Swapping side chains on a nanobody against chloramphenicol acetyltransferase

The target is chloramphenicol acetyltransferase from Hyphomicrobiales, an enzyme family known for inactivating the antibiotic chloramphenicol by acetylating it. The sequence used here may be one domain of the full protein.

Target sequence: MTRSTRLNADYLSDAELAALEWGALGSNVRIHATCVINNSDRIFIGDNVRIDPYCVISVGSRLTIGSFVHIATGVSILGAGEVTVSNFAGISQGTRLISSTDDFSGRAMTGPLVPDDLKAVIHGPIVIGEHAVIGANTIVLPGTKVNDGATVGALSLVNRDLEPWTVNAGIPARRVRDRDREPERLAQDLRLRLRPSDSREG

The binder is a nanobody, a single antibody domain of 115 residues that reaches its target mainly through three loops, CDR1, CDR2 and CDR3. Residues are numbered sequentially along each chain, not by an antibody numbering scheme.

Starting binder sequence: QVQLQESGGGLVQPGGSLRLSCAASGSIGRIIFIGWYRQPPGKQREWVATINKNGKLSYADSVKGRFAISRDNAKNTVYLQMNDLKPEDTAVYYCNAFEGFTDSWGQGTQVTVSS

Predicted structure:
């Protein structure tokens, strides 16, 4: 007996999405059926969001995803810290947003099966700013803000805040140069297109 | 764009109650969710409670059972009833609304819980 019905999986229908208990769910949200999502009642999603195949989203606190956000295939959002993925952000394939980590210094034990009093788990918020783009297979650690407009090259480690409208890369990620702010200006045009019309044409 | 105005903050003794109000105006029909954050002294802003467009209520673990969010659609106002207040609830409380791609914030109202 084959289980090949997985090979033609698609995005969840509006009815399938509505069957889950979301913190909030906007319009035009596409989440692939292959995603694993825990604690959806703590997840707040705006409009025009696509979450591609094989993402794992298991949050112990609030996750906010704004509008016009793309979360590409194989992304993981894990941990007990608050996570925000702001409007117009992009999270590329295989990237990990990790809001909790064990202490690696040797001062404490590690792992979920060890009693809490023998561990020193660190929880910290993660913020991915407006227009920020995180390159493929990048790791973002607890307590880190990728500020508005910052980009991060593929295969990077983000272990500190990144300045707005900069291009960053590496292990750990460092500023390479300034980023052009044209996306910000173009988004203002989009906002104007989406405003309800007034009765007055001006 | 949505404009938000908080009110109802003040000084209260531990165990007391306060009711915060957030009056919303402007393009309010597009609000997907609205709620409350707070910023304790010297700490980062943290989420408190949210009500979505369908009326579903969500709370941070630290306030669940003590705080209640509600909405009066006729007045376009969201309330935060805070009961059994503790010193750690001392913070500036902010109303926040998300409407599509705009994140709107009020100016904040101070809540101080001290004996």
């Amino acid at each position: 007996m084959t289980r090949s019905t997985r090979l033609n999986a698609d995005y969840l229908s509006d009815a399938e999405l509505a069957a889950l208990e979301w913190g909030a769910l906007g319009s035009n949200v596409r989440i692939h059926a292959t995603c694993v999502i825990n604690n959806s009642d703590r997840i707040f999603i705006g409009d025009n969001v696509r979450i591609d195949p094989y993402c794992v989203i298991s949050v112990g606190s609030r996750l906010t995803i704004g509008s016009f956000v793309h979360i590409a295939t194989g992304v993981s959002i894990l941990g007990a810290g608050e996570v925000t993925v702001s409007n117009f952000a992009g999270i590329s394939q295989g990237t990990r947003l990790i809001s909790s980590t064990d202490d690696f210094s040797g001062r404490a034990m590690t792992g979920p099966l060890v009693p809490d009093d023998l561990k020193a788990v660190i929880h910290g918020p993660i913020v991915i700013g407006e227009h920020a783009v995180i390159g493929a297979n990048t790791i973002v650690l607890p307590g880190t803000k990728v500020n508005d407009g910052a980009t991060v090259g593929a295969l990077s480690l983000v272990n500190r805040d990144l300045e707005p409208w900069t291009v960053n890369a590496g292990i750990p990620a460092r500023r390479v140069r300034d980023r052009d702010r044209e996306p910000e200006r173009l988004a203002q045009d989009l906002r104007l297109r989406l405003r309800p019309s007034d009765s007055r044409e001006g | 764009q949505v404009q938000l105005q908080e009110s109802g903050g003040g000084l209260v003794q531990p165990g007391g109650s306060l009711r915060l109000s957030c009056a919303a105006s402007g393009s309010i029909g597009r609000i997907i969710f609205i709620g409350w954050y707070r910023q304790p002294p010297g700490k980062q802003r943290e989420w408190v409670a949210t009500i979505n467009k369908n009326g579903k209520l969500s709370y941070a673990d630290s306030v669940k059972g003590r705080f209640a969010i509600s909405r009066d659609n006729a007045k376009n106002t969201v309330y935060l009833q805070m009961n059994d207040l503790k010193p750690e609830d001392t913070a500036v409380y902010y109303c926040n609304a998300f409407e599509g791609f705009t994140d709107s914030w009020g100016q904040g109202t101070q809540v101080t819980v001290s004996s």

The site on the target is a mixed surface. Phe44 offers a greasy patch on a strand, with the loop residues Ala24, Gly26, Gly46 and Gly66 around it. Charged groups sit among them: Glu21, Arg42 and Arg62. At one edge, Arg191 and Leu194 project from a helix.

The starting nanobody meets this surface with all three loops and part of its framework. In CDR1, Ile32 lies against the target's Gly26 and Gly46, and Phe33 covers Ala24 and Phe44. In CDR2, Thr50 touches Phe44 and hydrogen-bonds to Arg62, Asn52 uses its side chain to hydrogen-bond to the backbone of Gly23, and Lys56 forms a salt bridge with Glu21. Framework Trp47 packs against Phe44 and Arg62, while framework Asp61 pairs with Arg42. In CDR3, Phe98 sits over Gly46, Gly66 and Asn87, and Phe101 reaches Arg191 and Leu194.

Everything that follows is computed, not measured: the structures are models, and each verdict on binding reflects how a structure prediction model judged the interface. Each mutant is compared with the template, meaning the best design so far.

1. The first mutant carries p.Ile32Lys in CDR1, and its modelled interface deteriorates sharply. In the template, the binder's Ile32 is a greasy side chain resting on the target's Gly26 and Gly46. The model cannot place Lys32 reliably, so no replacement contacts can be read. A likely reason is that a charged side chain gains little from a surface that had been matched by a nonpolar one. The template keeps Ile32.

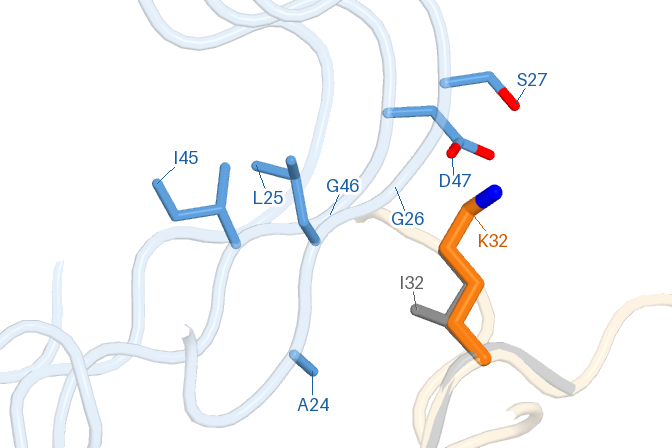
Close-up of p.Ile32Lys laid onto the template's pose, with the old side chain in gray, the new one in orange and target residues including Gly26, Gly46 and Asp47 in blue. These views use one predicted model apiece and draw its polar contacts as dashes; the description keeps to bonds found in a majority of the models.

2. Next comes p.Phe101Ile, at the tip of CDR3, and this mutant strongly outperforms the template in silico. Phe101 packs on the target's Arg191 and Leu194, while its backbone hydrogen-bonds to Asn87. Ile101 keeps that backbone bond and adds another to Arg191. Its side chain still touches Arg191 but now meets Phe68 and Phe88 instead of Leu194. Elsewhere, the binder's Arg30 gains a salt bridge with the target's Asp47. The smaller aliphatic side chain probably suits this greasy spot better than the bulky ring did. Ile101 is carried forward in the new template.

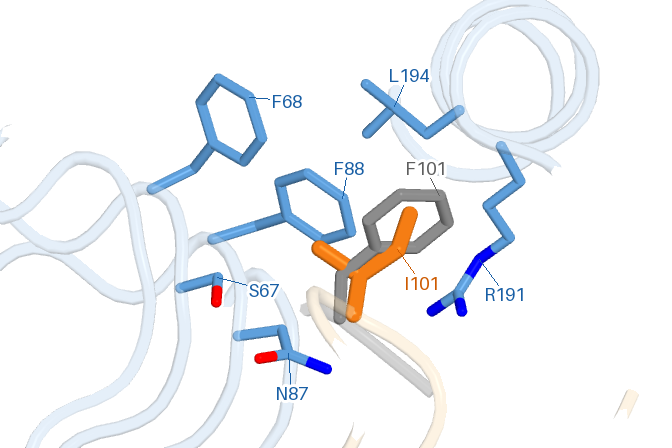
Close-up of p.Phe101Ile with the target's Phe68, Asn87, Phe88, Arg191 and Leu194.

3. The swap p.Ser27Gly falls at the start of CDR1, and predicted binding is essentially unchanged. Neither the binder's Ser27 nor Gly27 holds a steady contact with the target, which fits a neutral result. The model does lose the salt bridge between the binder's Arg30 and the target's Asp47, yet the overall verdict hardly moves. That bridge therefore seems not to be decisive by itself. With no gain to keep, the template retains Ser27.

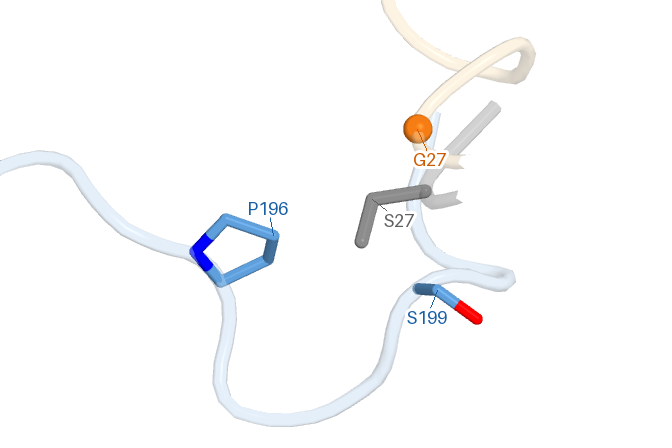
Close-up of p.Ser27Gly with the target's Pro196 and Ser199.

4. In CDR2, p.Thr50Met is a much poorer predicted binder than the template. Thr50 does two jobs: it packs on the target's Phe44 and hydrogen-bonds to Arg62. Met50 still packs on Phe44 and also lies against Arg62, but the hydrogen bond is gone. The likely lesson is that greasy contact does not make up for losing the threonine's polar group beside an arginine. Thr50 stays.

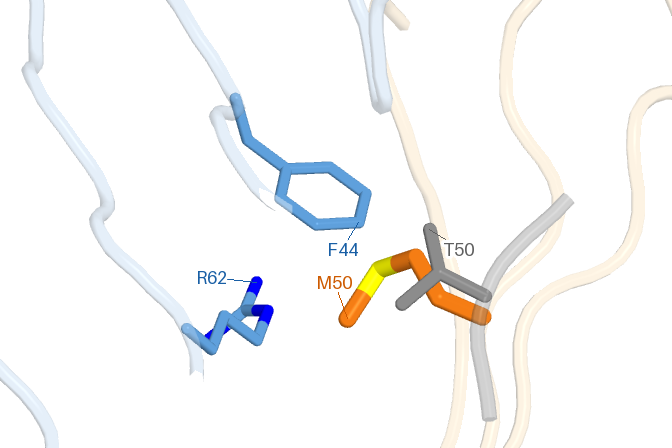
Close-up of p.Thr50Met with the target's Phe44 and Arg62.

5. The mutant p.Ser58Asp, also in CDR2, has a large negative predicted effect. Ser58 is a small side chain resting against the target's Phe44. Asp58 has no reliably modelled position, so its contacts cannot be compared directly. It is larger than serine and carries a negative charge, and either feature could sit badly beside an aromatic ring. The template goes on with Ser58.

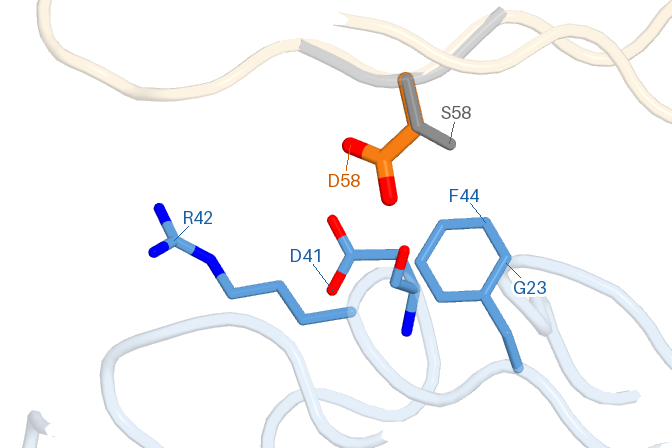
Close-up of p.Ser58Asp laid onto the template's pose, with the target's Gly23, Asp41, Arg42 and Phe44.

6. Back in CDR1, p.Phe33His underperforms the template by a wide margin in silico. Phe33 covers the target's Ala24 and Phe44 with a nonpolar ring. Histidine also has a ring, but a smaller and more polar one, and the model does not settle on a dependable position for it. The probable cost is weaker greasy contact with Phe44 and its surroundings. Phe33 remains in the template.

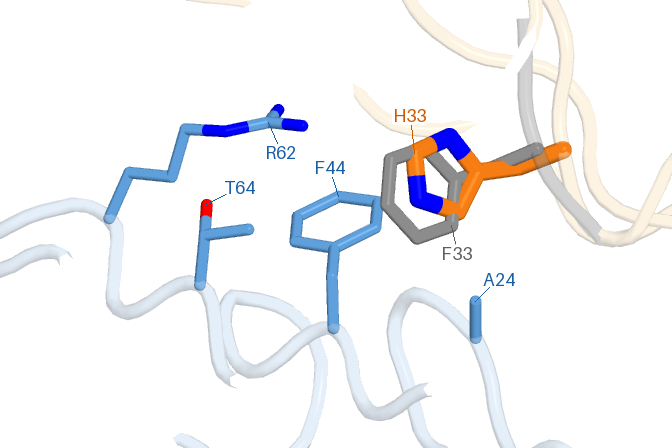
Close-up of p.Phe33His with the target's Ala24, Phe44, Arg62 and Thr64.

7. The swap p.Phe98Asp changes CDR3, and the modelled interface is much worse for it. Phe98 spreads a large aromatic ring over the target's Gly46, Gly66 and Asn87. Asp98 is short and negatively charged, and its placement is too uncertain to interpret. Losing the broad nonpolar surface is a plausible cause, although this mutant alone cannot separate lost size from added charge. The template holds on to Phe98.

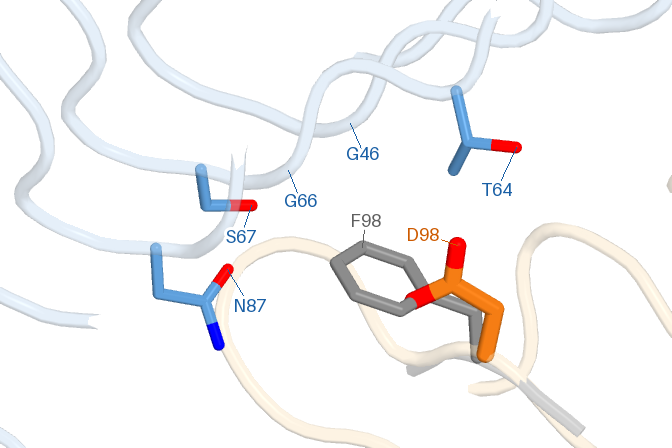
Close-up of p.Phe98Asp laid onto the template's pose, with the target's Gly46, Thr64, Gly66, Ser67 and Asn87.

8. Position 58 returns with p.Ser58Asn, and predicted binding is again greatly reduced. Asparagine is close in size to aspartate but has no charge, so charge cannot be the whole difficulty here. Like Asp58, Asn58 lacks a trustworthy modelled position against the target's Phe44. The shared feature is a larger polar group in place of serine's small one, which may be what this spot tolerates poorly. Ser58 is retained.

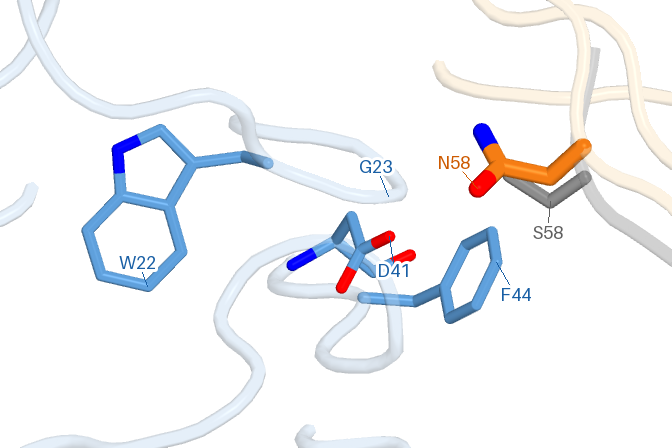
Close-up of p.Ser58Asn with the target's Trp22, Gly23, Asp41 and Phe44.

9. In CDR3, p.Gly100Thr gives a mutant that is a poorer predicted binder than the template. On paper it gains contacts: Thr100 hydrogen-bonds to the target's Asp47 and packs against it, while the backbone of residue 100 keeps its hydrogen bond to Ser67. But the binder's Arg30 loses its salt bridge with that same Asp47, and Ile32 loses its contact with Gly26. The added side chain may disturb neighbours that were already well placed. Gly100 stays in the template.

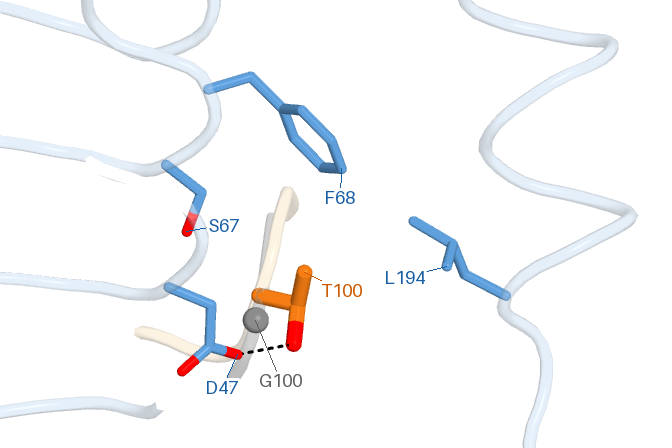
Close-up of p.Gly100Thr with the target's Asp47, Ser67, Phe68 and Leu194.

10. The CDR1 swap p.Ser27Asp has a strongly negative predicted effect. Neither serine nor aspartate makes a steady contact with the target here. The salt bridge between the binder's Arg30 and the target's Asp47 disappears, but it also disappears with Gly27, which leaves predicted binding about level. The missing bridge therefore cannot explain the drop. The new negative charge is the obvious difference, but the contacts do not show how it does harm. The template is unchanged.

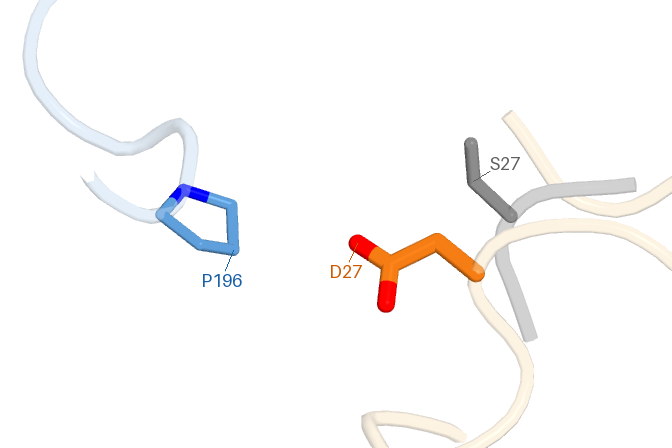
Close-up of p.Ser27Asp with the target's Pro196.

11. With p.Arg30Tyr, also in CDR1, the predicted interface suffers a large loss. In the template, Arg30 forms a salt bridge with the target's Asp47. Tyrosine has no positive charge to offer, and Tyr30 is not modelled in a dependable position. Losing the charge match is a reasonable suspect, though only a partial one, since the Gly27 mutant lacks the bridge without a clear penalty. Arg30 is kept.

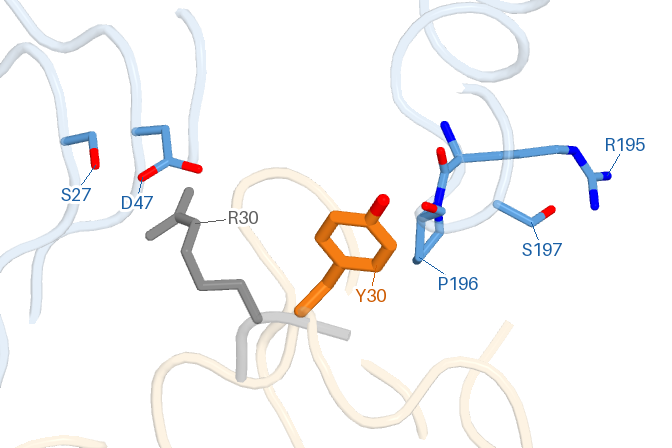
Close-up of p.Arg30Tyr laid onto the template's pose, with the target's Ser27, Asp47, Arg195, Pro196 and Ser197.

12. Position 32 is tried again with p.Ile32Glu, and the mutant falls far below the template in silico. Ile32 still rests on the target's Gly26 and Gly46, whereas Glu32 has no reliable modelled placement. Lysine and glutamate carry opposite charges, yet both are predicted to do badly here. This suggests that the problem is putting a charged group in a nonpolar role, rather than the sign of the charge. The template keeps its isoleucine.

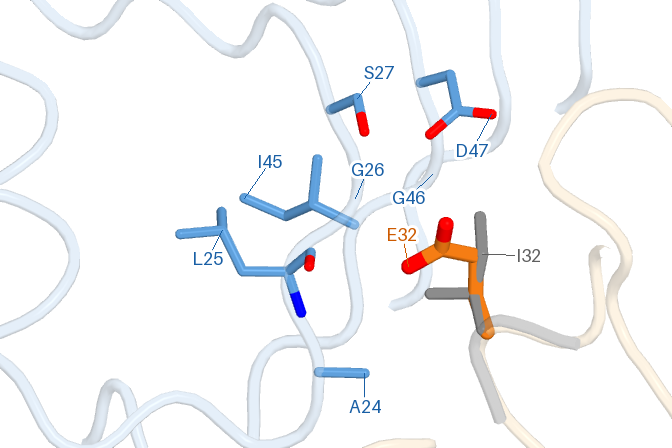
Close-up of p.Ile32Glu laid onto the template's pose, with the target's Ala24, Gly26, Ser27, Gly46 and Asp47.

13. The next swap is p.Phe33Trp in CDR1, and the modelled interface improves clearly. Phe33 touches the target's Ala24 and Phe44. Trp33 keeps both and extends onto Ile45 and Thr64. A larger aromatic side chain probably covers more of this strand surface, which also fits the poor showing of the smaller, more polar His33. Trp33 joins Ile101 in the template.

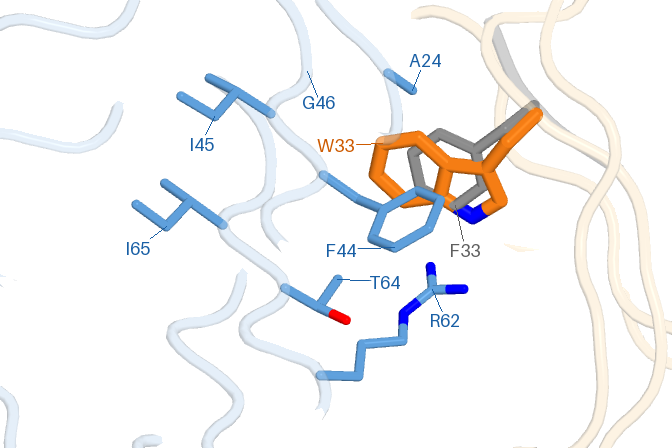
Close-up of p.Phe33Trp with the target's Ala24, Phe44, Ile45, Gly46 and Thr64.

14. In CDR3, p.Phe98Ala makes a far poorer predicted binder. Phe98 now packs on the target's Gly66 and Asn87, and Ala98 makes no steady contact at all. Two contacts elsewhere also go: the binder's Gln44 with Pro125, and its Ser58 with Phe44. Alanine is nonpolar and uncharged, so its failure points to the lost size of the aromatic ring as a likely cause. Phe98 stays.

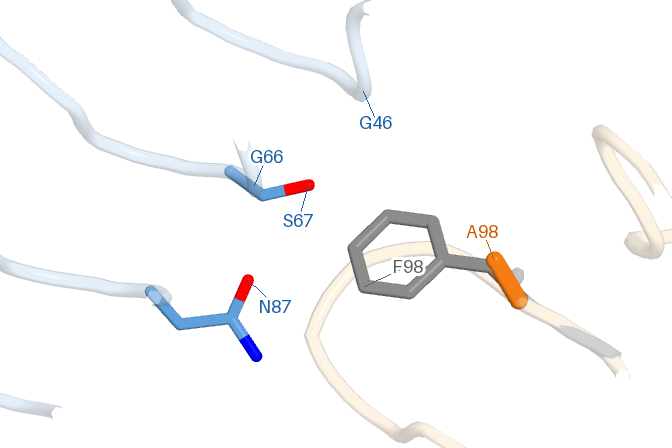
Close-up of p.Phe98Ala with the target's Gly46, Gly66, Ser67 and Asn87.

15. The CDR2 swap p.Thr50Ile brings a steep drop in predicted binding. Ile50 still packs on the target's Phe44 but cannot replace threonine's hydrogen bond to Arg62. Nearby, the binder's Trp47 loses both its packing on Phe44 and its backbone hydrogen bond to Glu82. Isoleucine is close to threonine in size and shape, so the missing hydroxyl is a likely contributor, as it is with Met50. Thr50 remains.

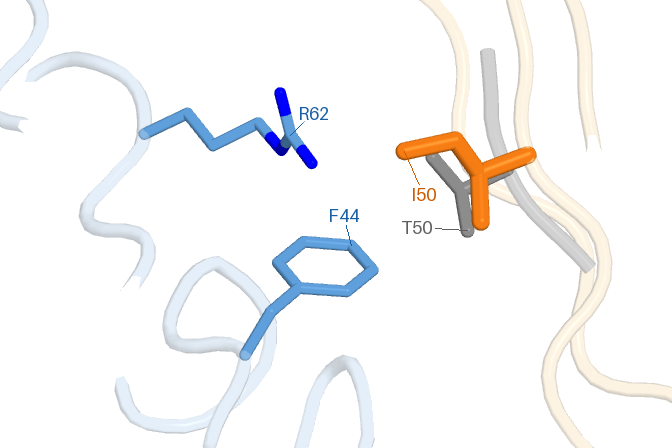
Close-up of p.Thr50Ile with the target's Phe44 and Arg62.

16. With p.Ile32Leu in CDR1, the predicted effect is positive and plain, though not dramatic. Leu32 rests on the same two target residues as Ile32, Gly26 and Gly46. The changes lie around it: the binder's Arg30 gains a hydrogen bond to the target's Ser27, Trp33 adds contact with Gly46, and Ile101 gives up Leu194. Leucine preserves the nonpolar character of the position, and its different shape may let the neighbours settle better. Leu32 enters the template beside Trp33 and Ile101.

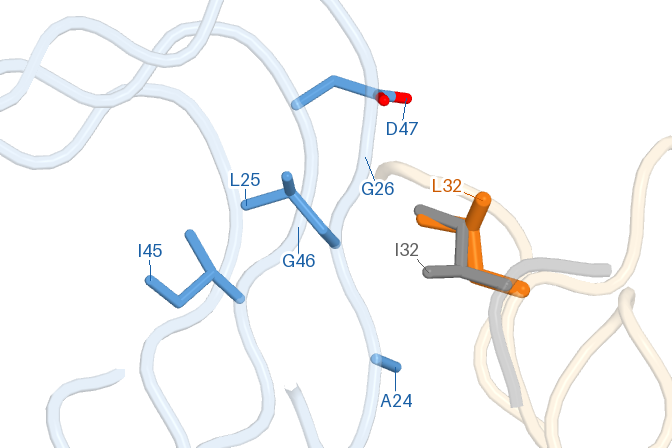
Close-up of p.Ile32Leu with the target's Ala24, Gly26, Ile45, Gly46 and Asp47.

17. The swap p.Ser58Thr, in CDR2, leaves the computed verdict about where it was. In the current template, Ser58 makes only slight contact with the target's Gly23, Asp41 and Phe44. Thr58 packs more definitely on Phe44, but that brings no clear predicted benefit. Threonine keeps serine's hydroxyl and adds little bulk, which may be why it is tolerated where Asp58 and Asn58 are not. Ser58 is retained.

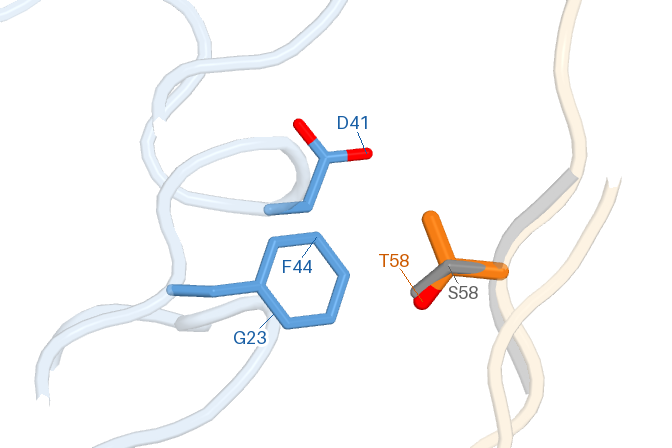
Close-up of p.Ser58Thr with the target's Gly23, Asp41 and Phe44.

The best design overall is therefore the template with p.Ile32Leu/p.Phe33Trp/p.Phe101Ile, predicted to be a far better binder than the starting nanobody. Each swap was judged separately against the template of its moment, and the largest predicted gain came with Ile101.

Final binder sequence: QVQLQESGGGLVQPGGSLRLSCAASGSIGRILWIGWYRQPPGKQREWVATINKNGKLSYADSVKGRFAISRDNAKNTVYLQMNDLKPEDTAVYYCNAFEGITDSWGQGTQVTVSS

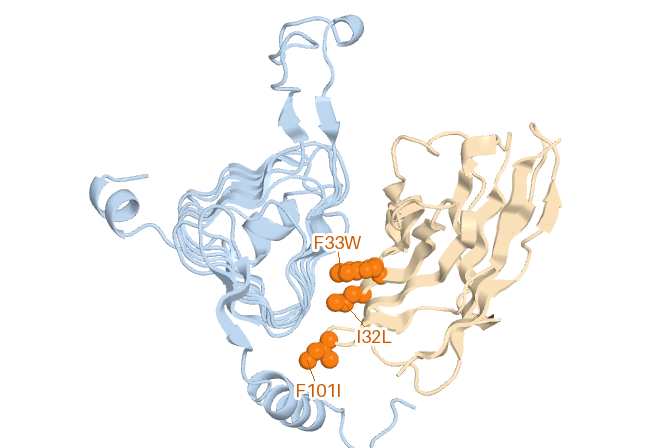
The whole final complex, with the target in pale blue, the binder in pale orange and the side chains that differ from the start shown as orange spheres.

What does this target want from a binder? The predictions favor a greasy centre with polar contacts placed carefully around it. At binder position 33, they favor a large aromatic side chain over the target's Ala24, Phe44, Ile45 and Thr64: tryptophan ahead of phenylalanine, and histidine well behind. Position 32, against Gly26 and Gly46, calls for a nonpolar side chain, with leucine preferred to isoleucine and either charge disfavored.

In CDR3, position 98 needs its phenylalanine, since both alanine and aspartate fare badly. Position 101 favors isoleucine over phenylalanine near Phe68, Phe88 and Arg191. Glycine is the better choice at position 100, where threonine's extra contacts do not pay off.

Polar groups matter where they have a partner. Thr50 combines contact with Phe44 and a hydrogen bond to Arg62, and neither greasy replacement matches it. Arg30 is worth keeping near Asp47, although its salt bridge alone does not decide the outcome. Position 58 accepts serine or threonine but not aspartate or asparagine. Position 27 tolerates glycine, while aspartate is best avoided for reasons the contacts leave open.

Other parts of the interface were never varied, so their value is only inferred from the model. Lys56 pairs with Glu21, Asp61 with Arg42, and Asn52 hydrogen-bonds to the backbone of Gly23. Trp47 covers Phe44 and Arg62. Framework Lys64 sits near Arg42, a target residue of like charge, and remains an untested possible weakness.